Researcher: The target is a MoaD/ThiS family protein from Neisseria, and the design is an 86-residue minibinder.

Target sequence: MITILYFGVLKQQLNTEREEINWSGGTGSELLALLNSRGGEWAQYLNTQYIFRLVINKKISSWNDIIPDNAEVGFLPPVTGG

Starting design: GPSPEEATEALVRILRKLAAKDPDFAKKIREALKEAKEKGYDNPYIGVYPVIIISIMGENGGKLPPLNLDIIKRAIELVKEELKLQ

The predicted pose of the binder on its target:
Amino acid sequence: MITILYFGVLKQQLNTEREEINWSGGTGSELLALLNSRGGEWAQYLNTQYIFRLVINKKISSWNDIIPDNAEVGFLPPVTGG
Amino acid sequence: GPSPEEATEALVRILRKLAAKDPDFAKKIREALKEAKEKGYDNPYIGVYPVIIISIMGENGGKLPPLNLDIIKRAIELVKEELKLQ
């Protein structure tokens, strides 16, 4: 099981703040593909990794990083440098 | 919307609140900064961003000002000695 956290406009677009899913292992890209396979709003708003920051267990992560079991995964809005 | 100064002051108040509620908050910030520097991020305060946003998510009515990395850096610098964030 992993927990997925949705923030900002993505939370509103999906009408979902958090969910738990079964997870057999894989990368952030593979998780994104799984969520996209739901279709609808999920495919519309989660169709590219370029507009979100992937966070695994509160750490900025690469989309190629492995998401371990029991992880807390976040899709965060980008933050600019100022 | 708020000025950069107003956003910085709002974030300072939030940092104090988070530190008061979580005795490990300062350690999490220090570790995030250290790891971001070790990974070679141009601005290591990118590592602080998820610590702040996820920590406030669990609070009922939790609000954040508009954030950028400069605002995060300014707020951390203002309270780093007070909250032992370095």

How does the binder sit?

Modeller: Helix 3 lays Tyr49, Pro50, Ile53, Ile54 and Met57 across the target's strands, covering its hydrophobic Leu5, Phe7, Val55 and Leu76. On helix 2, Glu35 forms a salt bridge with target Lys59. Binder Asn68, Leu69 and Asp70 meet the target's tail, Val79 to Gly82. All structures and effects here come from comparing predicted complexes, not from measurement.

Researcher: Would ordering N68H give me a better binder than I have now?

Modeller: No, the prediction is an equivalent binder. Asn68, in a loop, touches target Gly82. Histidine keeps that contact and hydrogen bonds to target Thr80, but the pose shifts and helix 3 trades some contacts for others, with no evident net gain. The starting design remains the parent sequence.

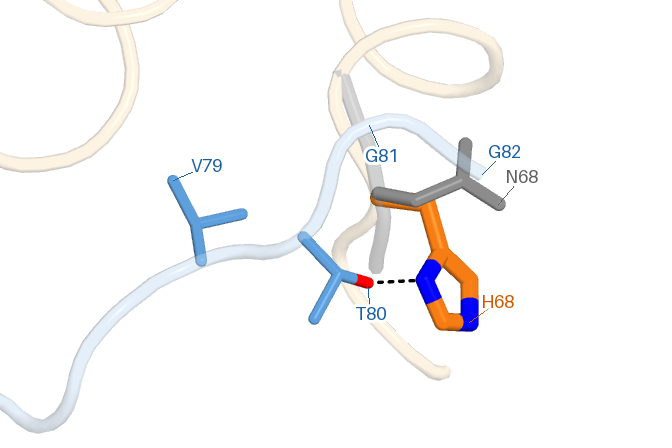
N68H near target Thr80 and Gly82, with the old binder laid onto the new pose, the old side chain gray, the new orange and target residues blue. In every panel, a dashed line is a polar contact in that particular model; the discussion ignores those that don't recur across predictions.

Researcher: Does the I54Y variant lose affinity for the target?

Modeller: No, it gains a great deal of predicted affinity. Ile54, on helix 3, lies against target Leu5, Phe7 and Lys58. Tyrosine keeps these and reaches Val55 too, so its ring probably fills this hydrophobic patch better. Binder Tyr41 also meets target Ile60, and binder Lys28 no longer sits near the like charge of target Lys58. I54Y joins the parent sequence.

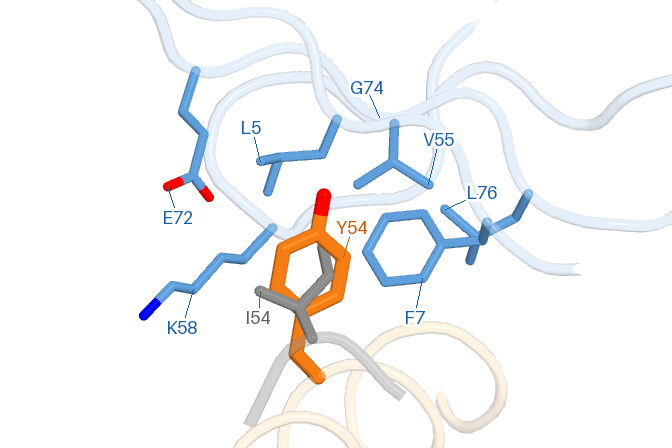
I54Y among target Leu5, Phe7, Val55 and Lys58.

Researcher: Rate Y54D: helps, hurts, or neutral?

Modeller: It hurts badly in the prediction, which finds no reliable placement for the binder. Aspartate removes the ring that covers target Leu5, Phe7 and Val55, and burying its charge there would probably be costly.

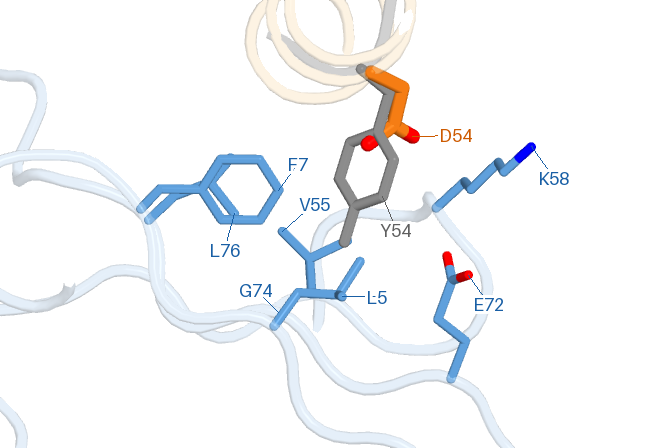
Y54D laid onto the parent's pose, near target Leu5, Phe7 and Val55.

Researcher: How would you characterise the impact of Y41L on the bound state?

Modeller: The modelled bound state is destabilised. Tyr41 reaches from a binder loop to target Ile60, whereas leucine makes no lasting contact, perhaps because it is too short. A contact gained between binder Asn68 and target Gly82 does not compensate.

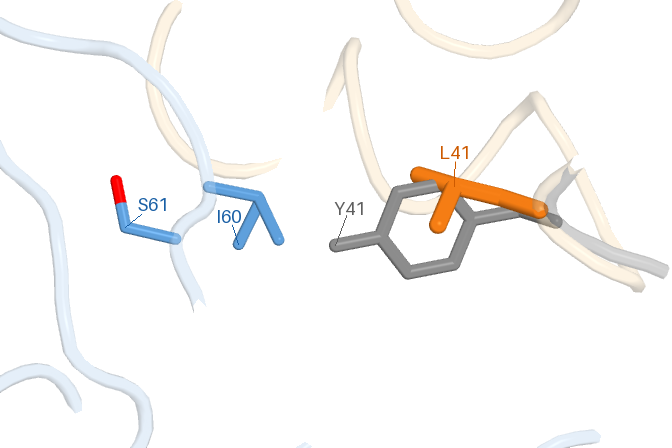
Y41L near target Ile60 and Ser61.

Researcher: Would E35Q give me a better binder?

Modeller: Yes, a better binder is predicted. On helix 2, glutamine gives up the salt bridge to target Lys59, but rests against that residue and hydrogen bonds to the backbone of target Ile60. Binder Lys39 leaves that backbone and pairs with target Asp65. Unlike glutamate, the amide can donate a hydrogen bond, which may free the lysine for a better partner. E35Q is carried forward with I54Y.

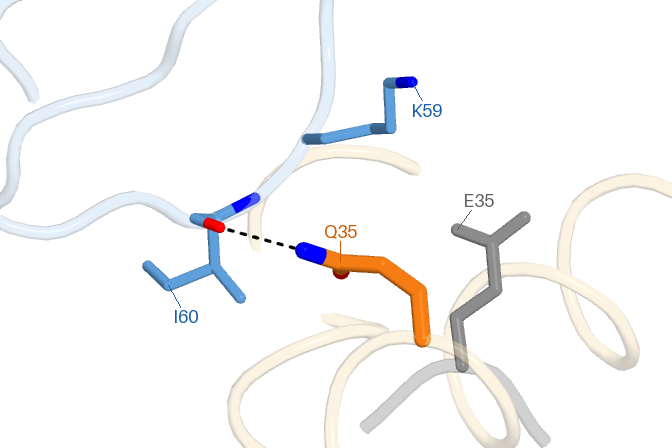
E35Q beside target Lys59 and Ile60.

Researcher: Does P50W lose affinity?

Modeller: Yes, a large loss is expected. Pro50, on helix 3, nestles among target Val55, Ile60 and Leu76. With tryptophan no convincing complex emerges, probably because the space cannot take so large a ring.

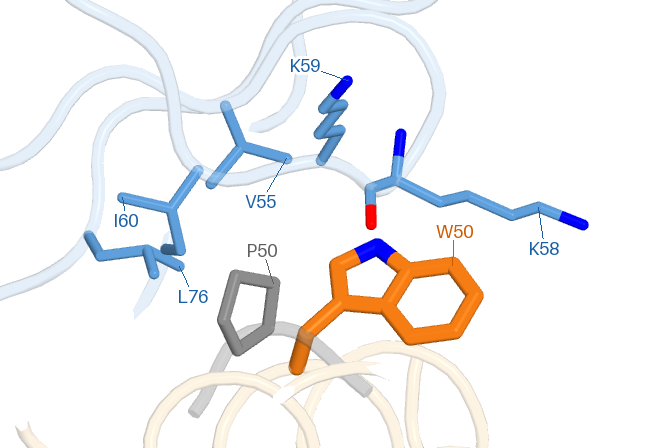
P50W among target Val55, Ile60 and Leu76.

Researcher: Does N68S help, hurt, or do neither?

Modeller: It is computed to be neutral. Serine touches target Thr80 where asparagine touches Gly82, so another small polar residue seems to serve equally well beside the tail. The parent sequence keeps Asn68.

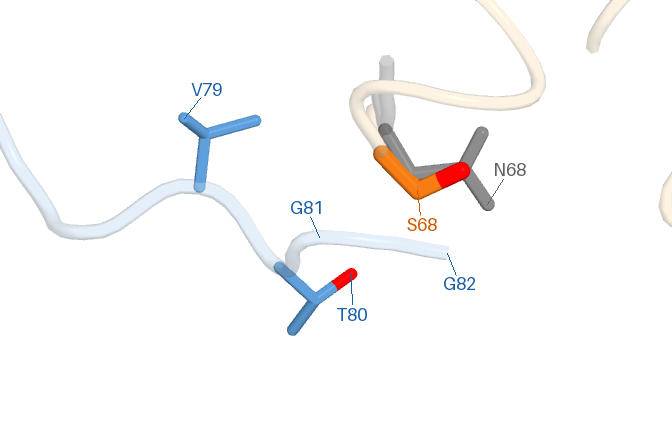
N68S beside target Thr80 and Gly82.

Researcher: What does Y54I do to the bound state?

Modeller: The predicted bound state is strongly destabilised. Isoleucine still meets target Leu5, Phe7 and Lys58 but loses Val55, and contacts regained elsewhere do not make up for it. This reversal shows that tyrosine's advantage persists with Gln35 present.

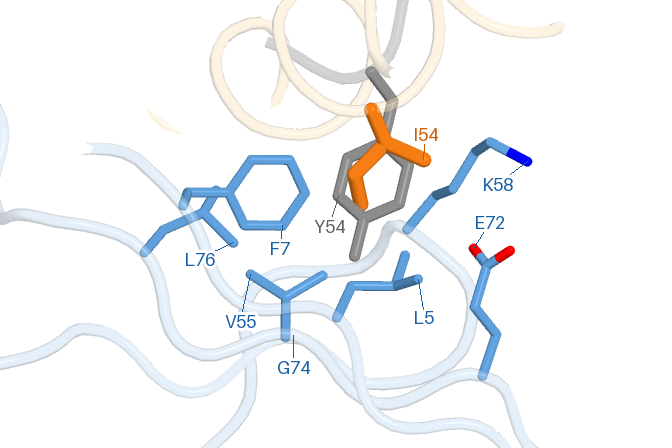
Y54I among target Leu5, Phe7, Val55 and Lys58.

Researcher: Would ordering Y49L improve on the parent sequence?

Modeller: No, expect a much worse binder. Tyr49, on helix 3, lies along target Leu76, Pro77 and Val79 and hydrogen bonds to the Pro77 backbone. Leucine retains Leu76 and Val79 but loses Pro77 entirely. The site appears to need tyrosine's reach or its hydroxyl, which this round cannot separate.

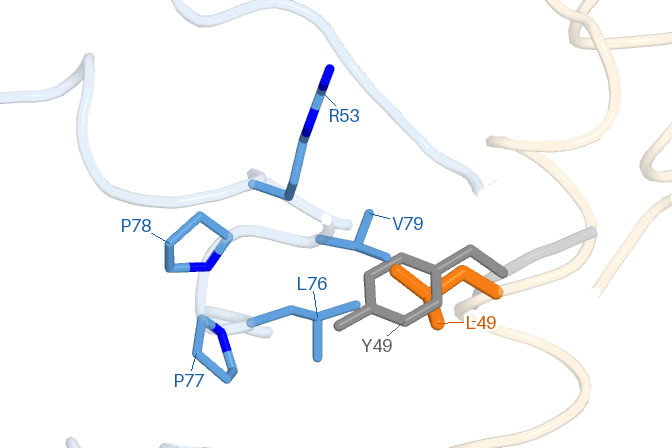
Y49L beside target Leu76, Pro77 and Val79.

Researcher: Does the Y54F variant lose affinity?

Modeller: Yes, predicted affinity is lost, though less than with isoleucine. Phenylalanine keeps tyrosine's partners and even adds target Glu72 and Leu76, so the contacts do not explain the drop. The missing hydroxyl presumably contributes something.

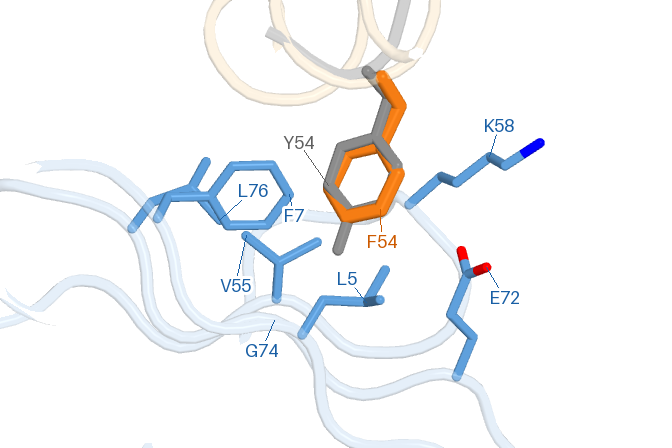
Y54F among target Leu5, Phe7, Val55, Glu72 and Leu76.

Researcher: How do you rate E31D?

Modeller: Neutral, as modelled. Neither glutamate nor the shorter aspartate holds a contact with the target from this spot on helix 2, so Glu31 stays.

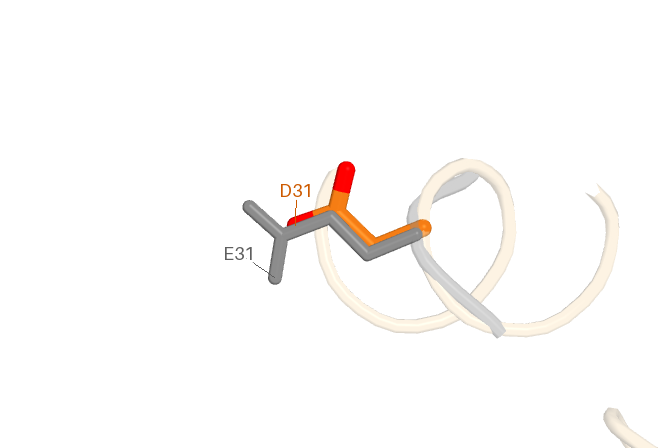
E31D, with no target residue close enough to draw.

Researcher: How does P50K affect the bound state?

Modeller: It is severely destabilised in the prediction, with no dependable binding arrangement. Lysine would bring length and charge into the hydrophobic space between target Val55, Ile60 and Leu76, and either could be the problem.

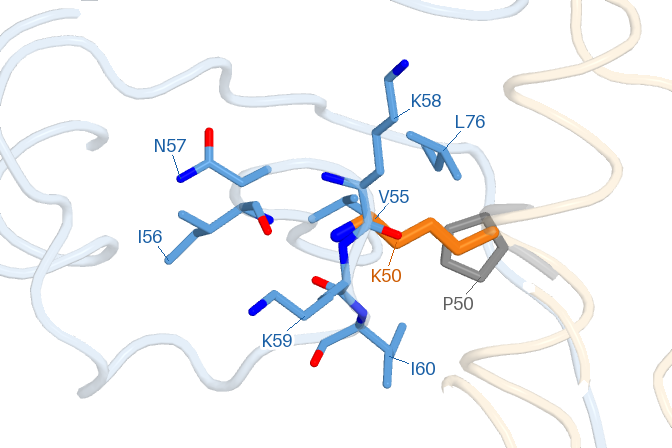
P50K laid onto the parent's pose, near target Val55, Ile60 and Leu76.

Researcher: Would K39Q be a better binder to order?

Modeller: No, it is predicted to be worse. Helix 2 loses its salt bridge to target Asp65. The new glutamine hydrogen bonds to the backbone of target Ile60 while binder Gln35 loses its own bond there, suggesting that they compete.

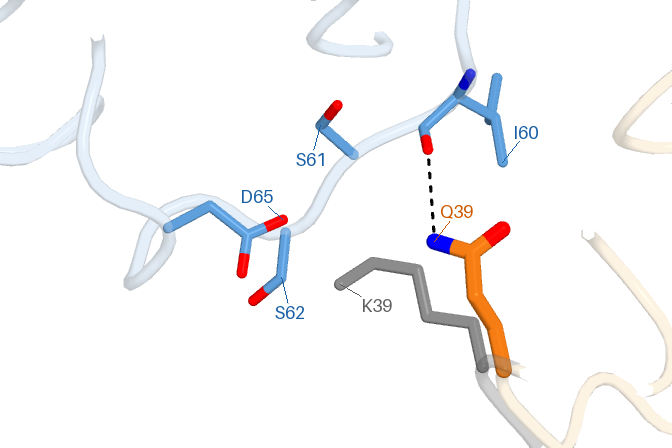
K39Q near target Ile60 and Asp65.

Researcher: Does K39L cost affinity?

Modeller: Yes, computed affinity falls sharply. Leucine forfeits the pairing with target Asp65 and only grazes target Ile60. It offers no polar interaction in exchange, which may be why it fares worse than glutamine.

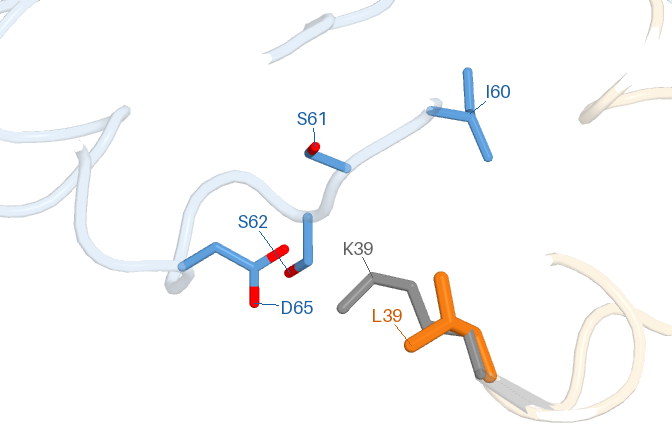
K39L near target Ile60 and Asp65.

Researcher: Rate D70E: helps, hurts, or neutral?

Modeller: The prediction is neutral. Asp70, on helix 4, rests against target Gly82, while glutamate just brushes Gly81 and Gly82. The acid's length seems to matter little at this edge, and the change is not kept.

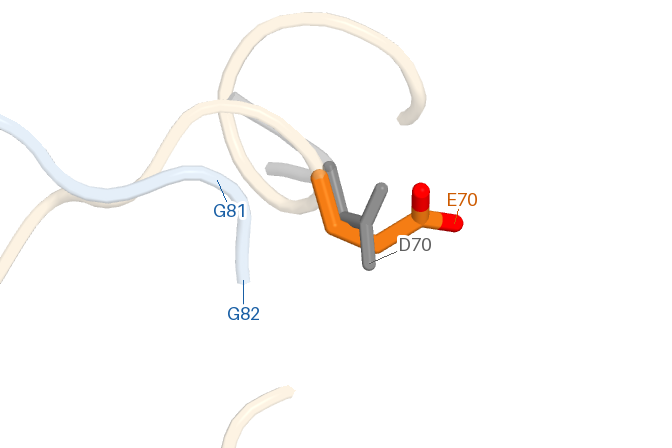
D70E beside target Gly81 and Gly82.

Researcher: How would you characterise the bound state with N68L?

Modeller: The modelled complex is greatly destabilised, and the binder's position becomes uncertain. Asparagine's contact with target Gly82 hardly explains so large an effect. Since histidine and serine are tolerated, this loop position may need a polar side chain.

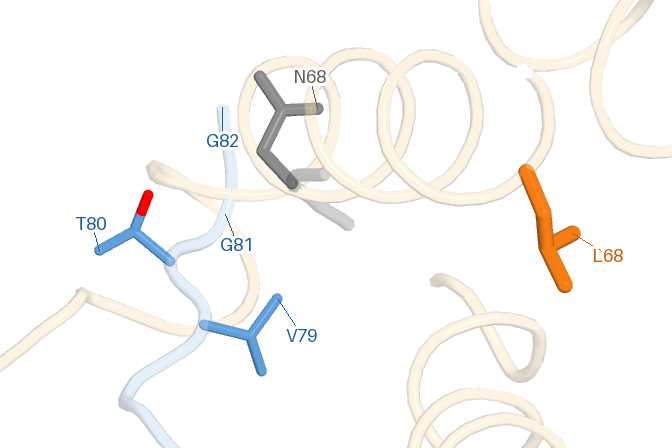
N68L laid onto the parent's pose, near target Thr80 and Gly82.

Researcher: Would ordering P50Y give me a better binder?

Modeller: No, a far worse one is predicted, with no trustworthy fit to the target. Like tryptophan and lysine, tyrosine is much larger than proline, which points to crowding against target Val55, Ile60 and Leu76. Proline's effect on the binder's backbone may also matter.

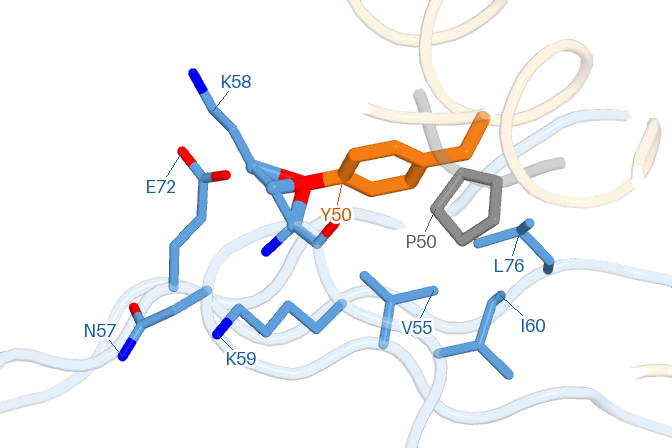
P50Y among target Val55, Ile60 and Leu76.

Researcher: Does the K39D variant lose affinity?

Modeller: Yes, modelled affinity is lost. Reversing the charge swaps the salt bridge with target Asp65 for one with target Lys59, and binder Gln35 loses its hydrogen bond to the target's Ile60 backbone. The new pairing apparently cannot repay those losses.

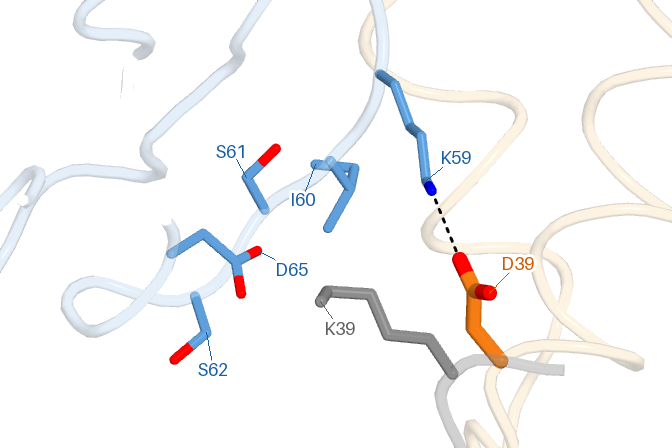
K39D near target Lys59, Ile60 and Asp65.

Researcher: Which design comes out best overall?

Modeller: The one carrying I54Y and E35Q. It is predicted to bind far better than the starting design, with a confidently modelled interface.

Final design: GPSPEEATEALVRILRKLAAKDPDFAKKIREALKQAKEKGYDNPYIGVYPVIIYSIMGENGGKLPPLNLDIIKRAIELVKEELKLQ

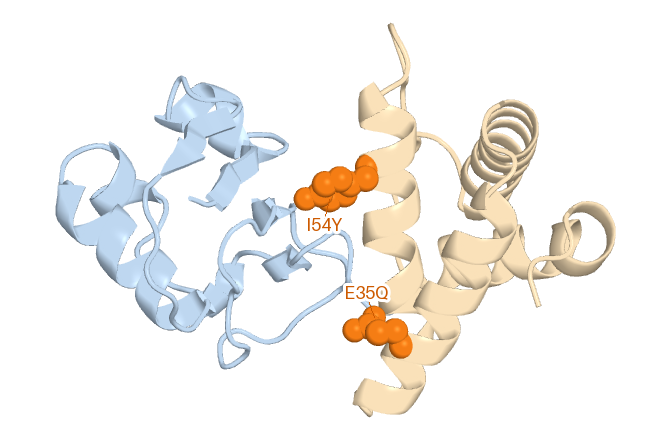
The final complex, with the target pale blue, the binder pale orange and the side chains from E35Q and I54Y as orange spheres.

Researcher: What does this target want from a binder?

Modeller: The predictions favour a hydrophobic face on helix 3, fitted closely to the target's strands. Position 54 does best with tyrosine over target Leu5, Phe7 and Val55. Position 49 prefers tyrosine, which reaches the target's Pro77 backbone, and position 50 prefers compact proline. Binder Ile46, Ile53 and Met57 complete that face and Leu69 pairs with the target's tail, though no round tests them.

Around that core, they favour binder Gln35 bonding to the backbone of target Ile60, binder Tyr41 against the same residue, and binder Lys39 paired with target Asp65. Position 68 accepts the polar residues tried, and positions 31 and 70 take either acid.

They argue against large side chains at 50, aspartate, isoleucine or even phenylalanine at 54, giving up the lysine at 39, and leucine at 41, 49 or 68.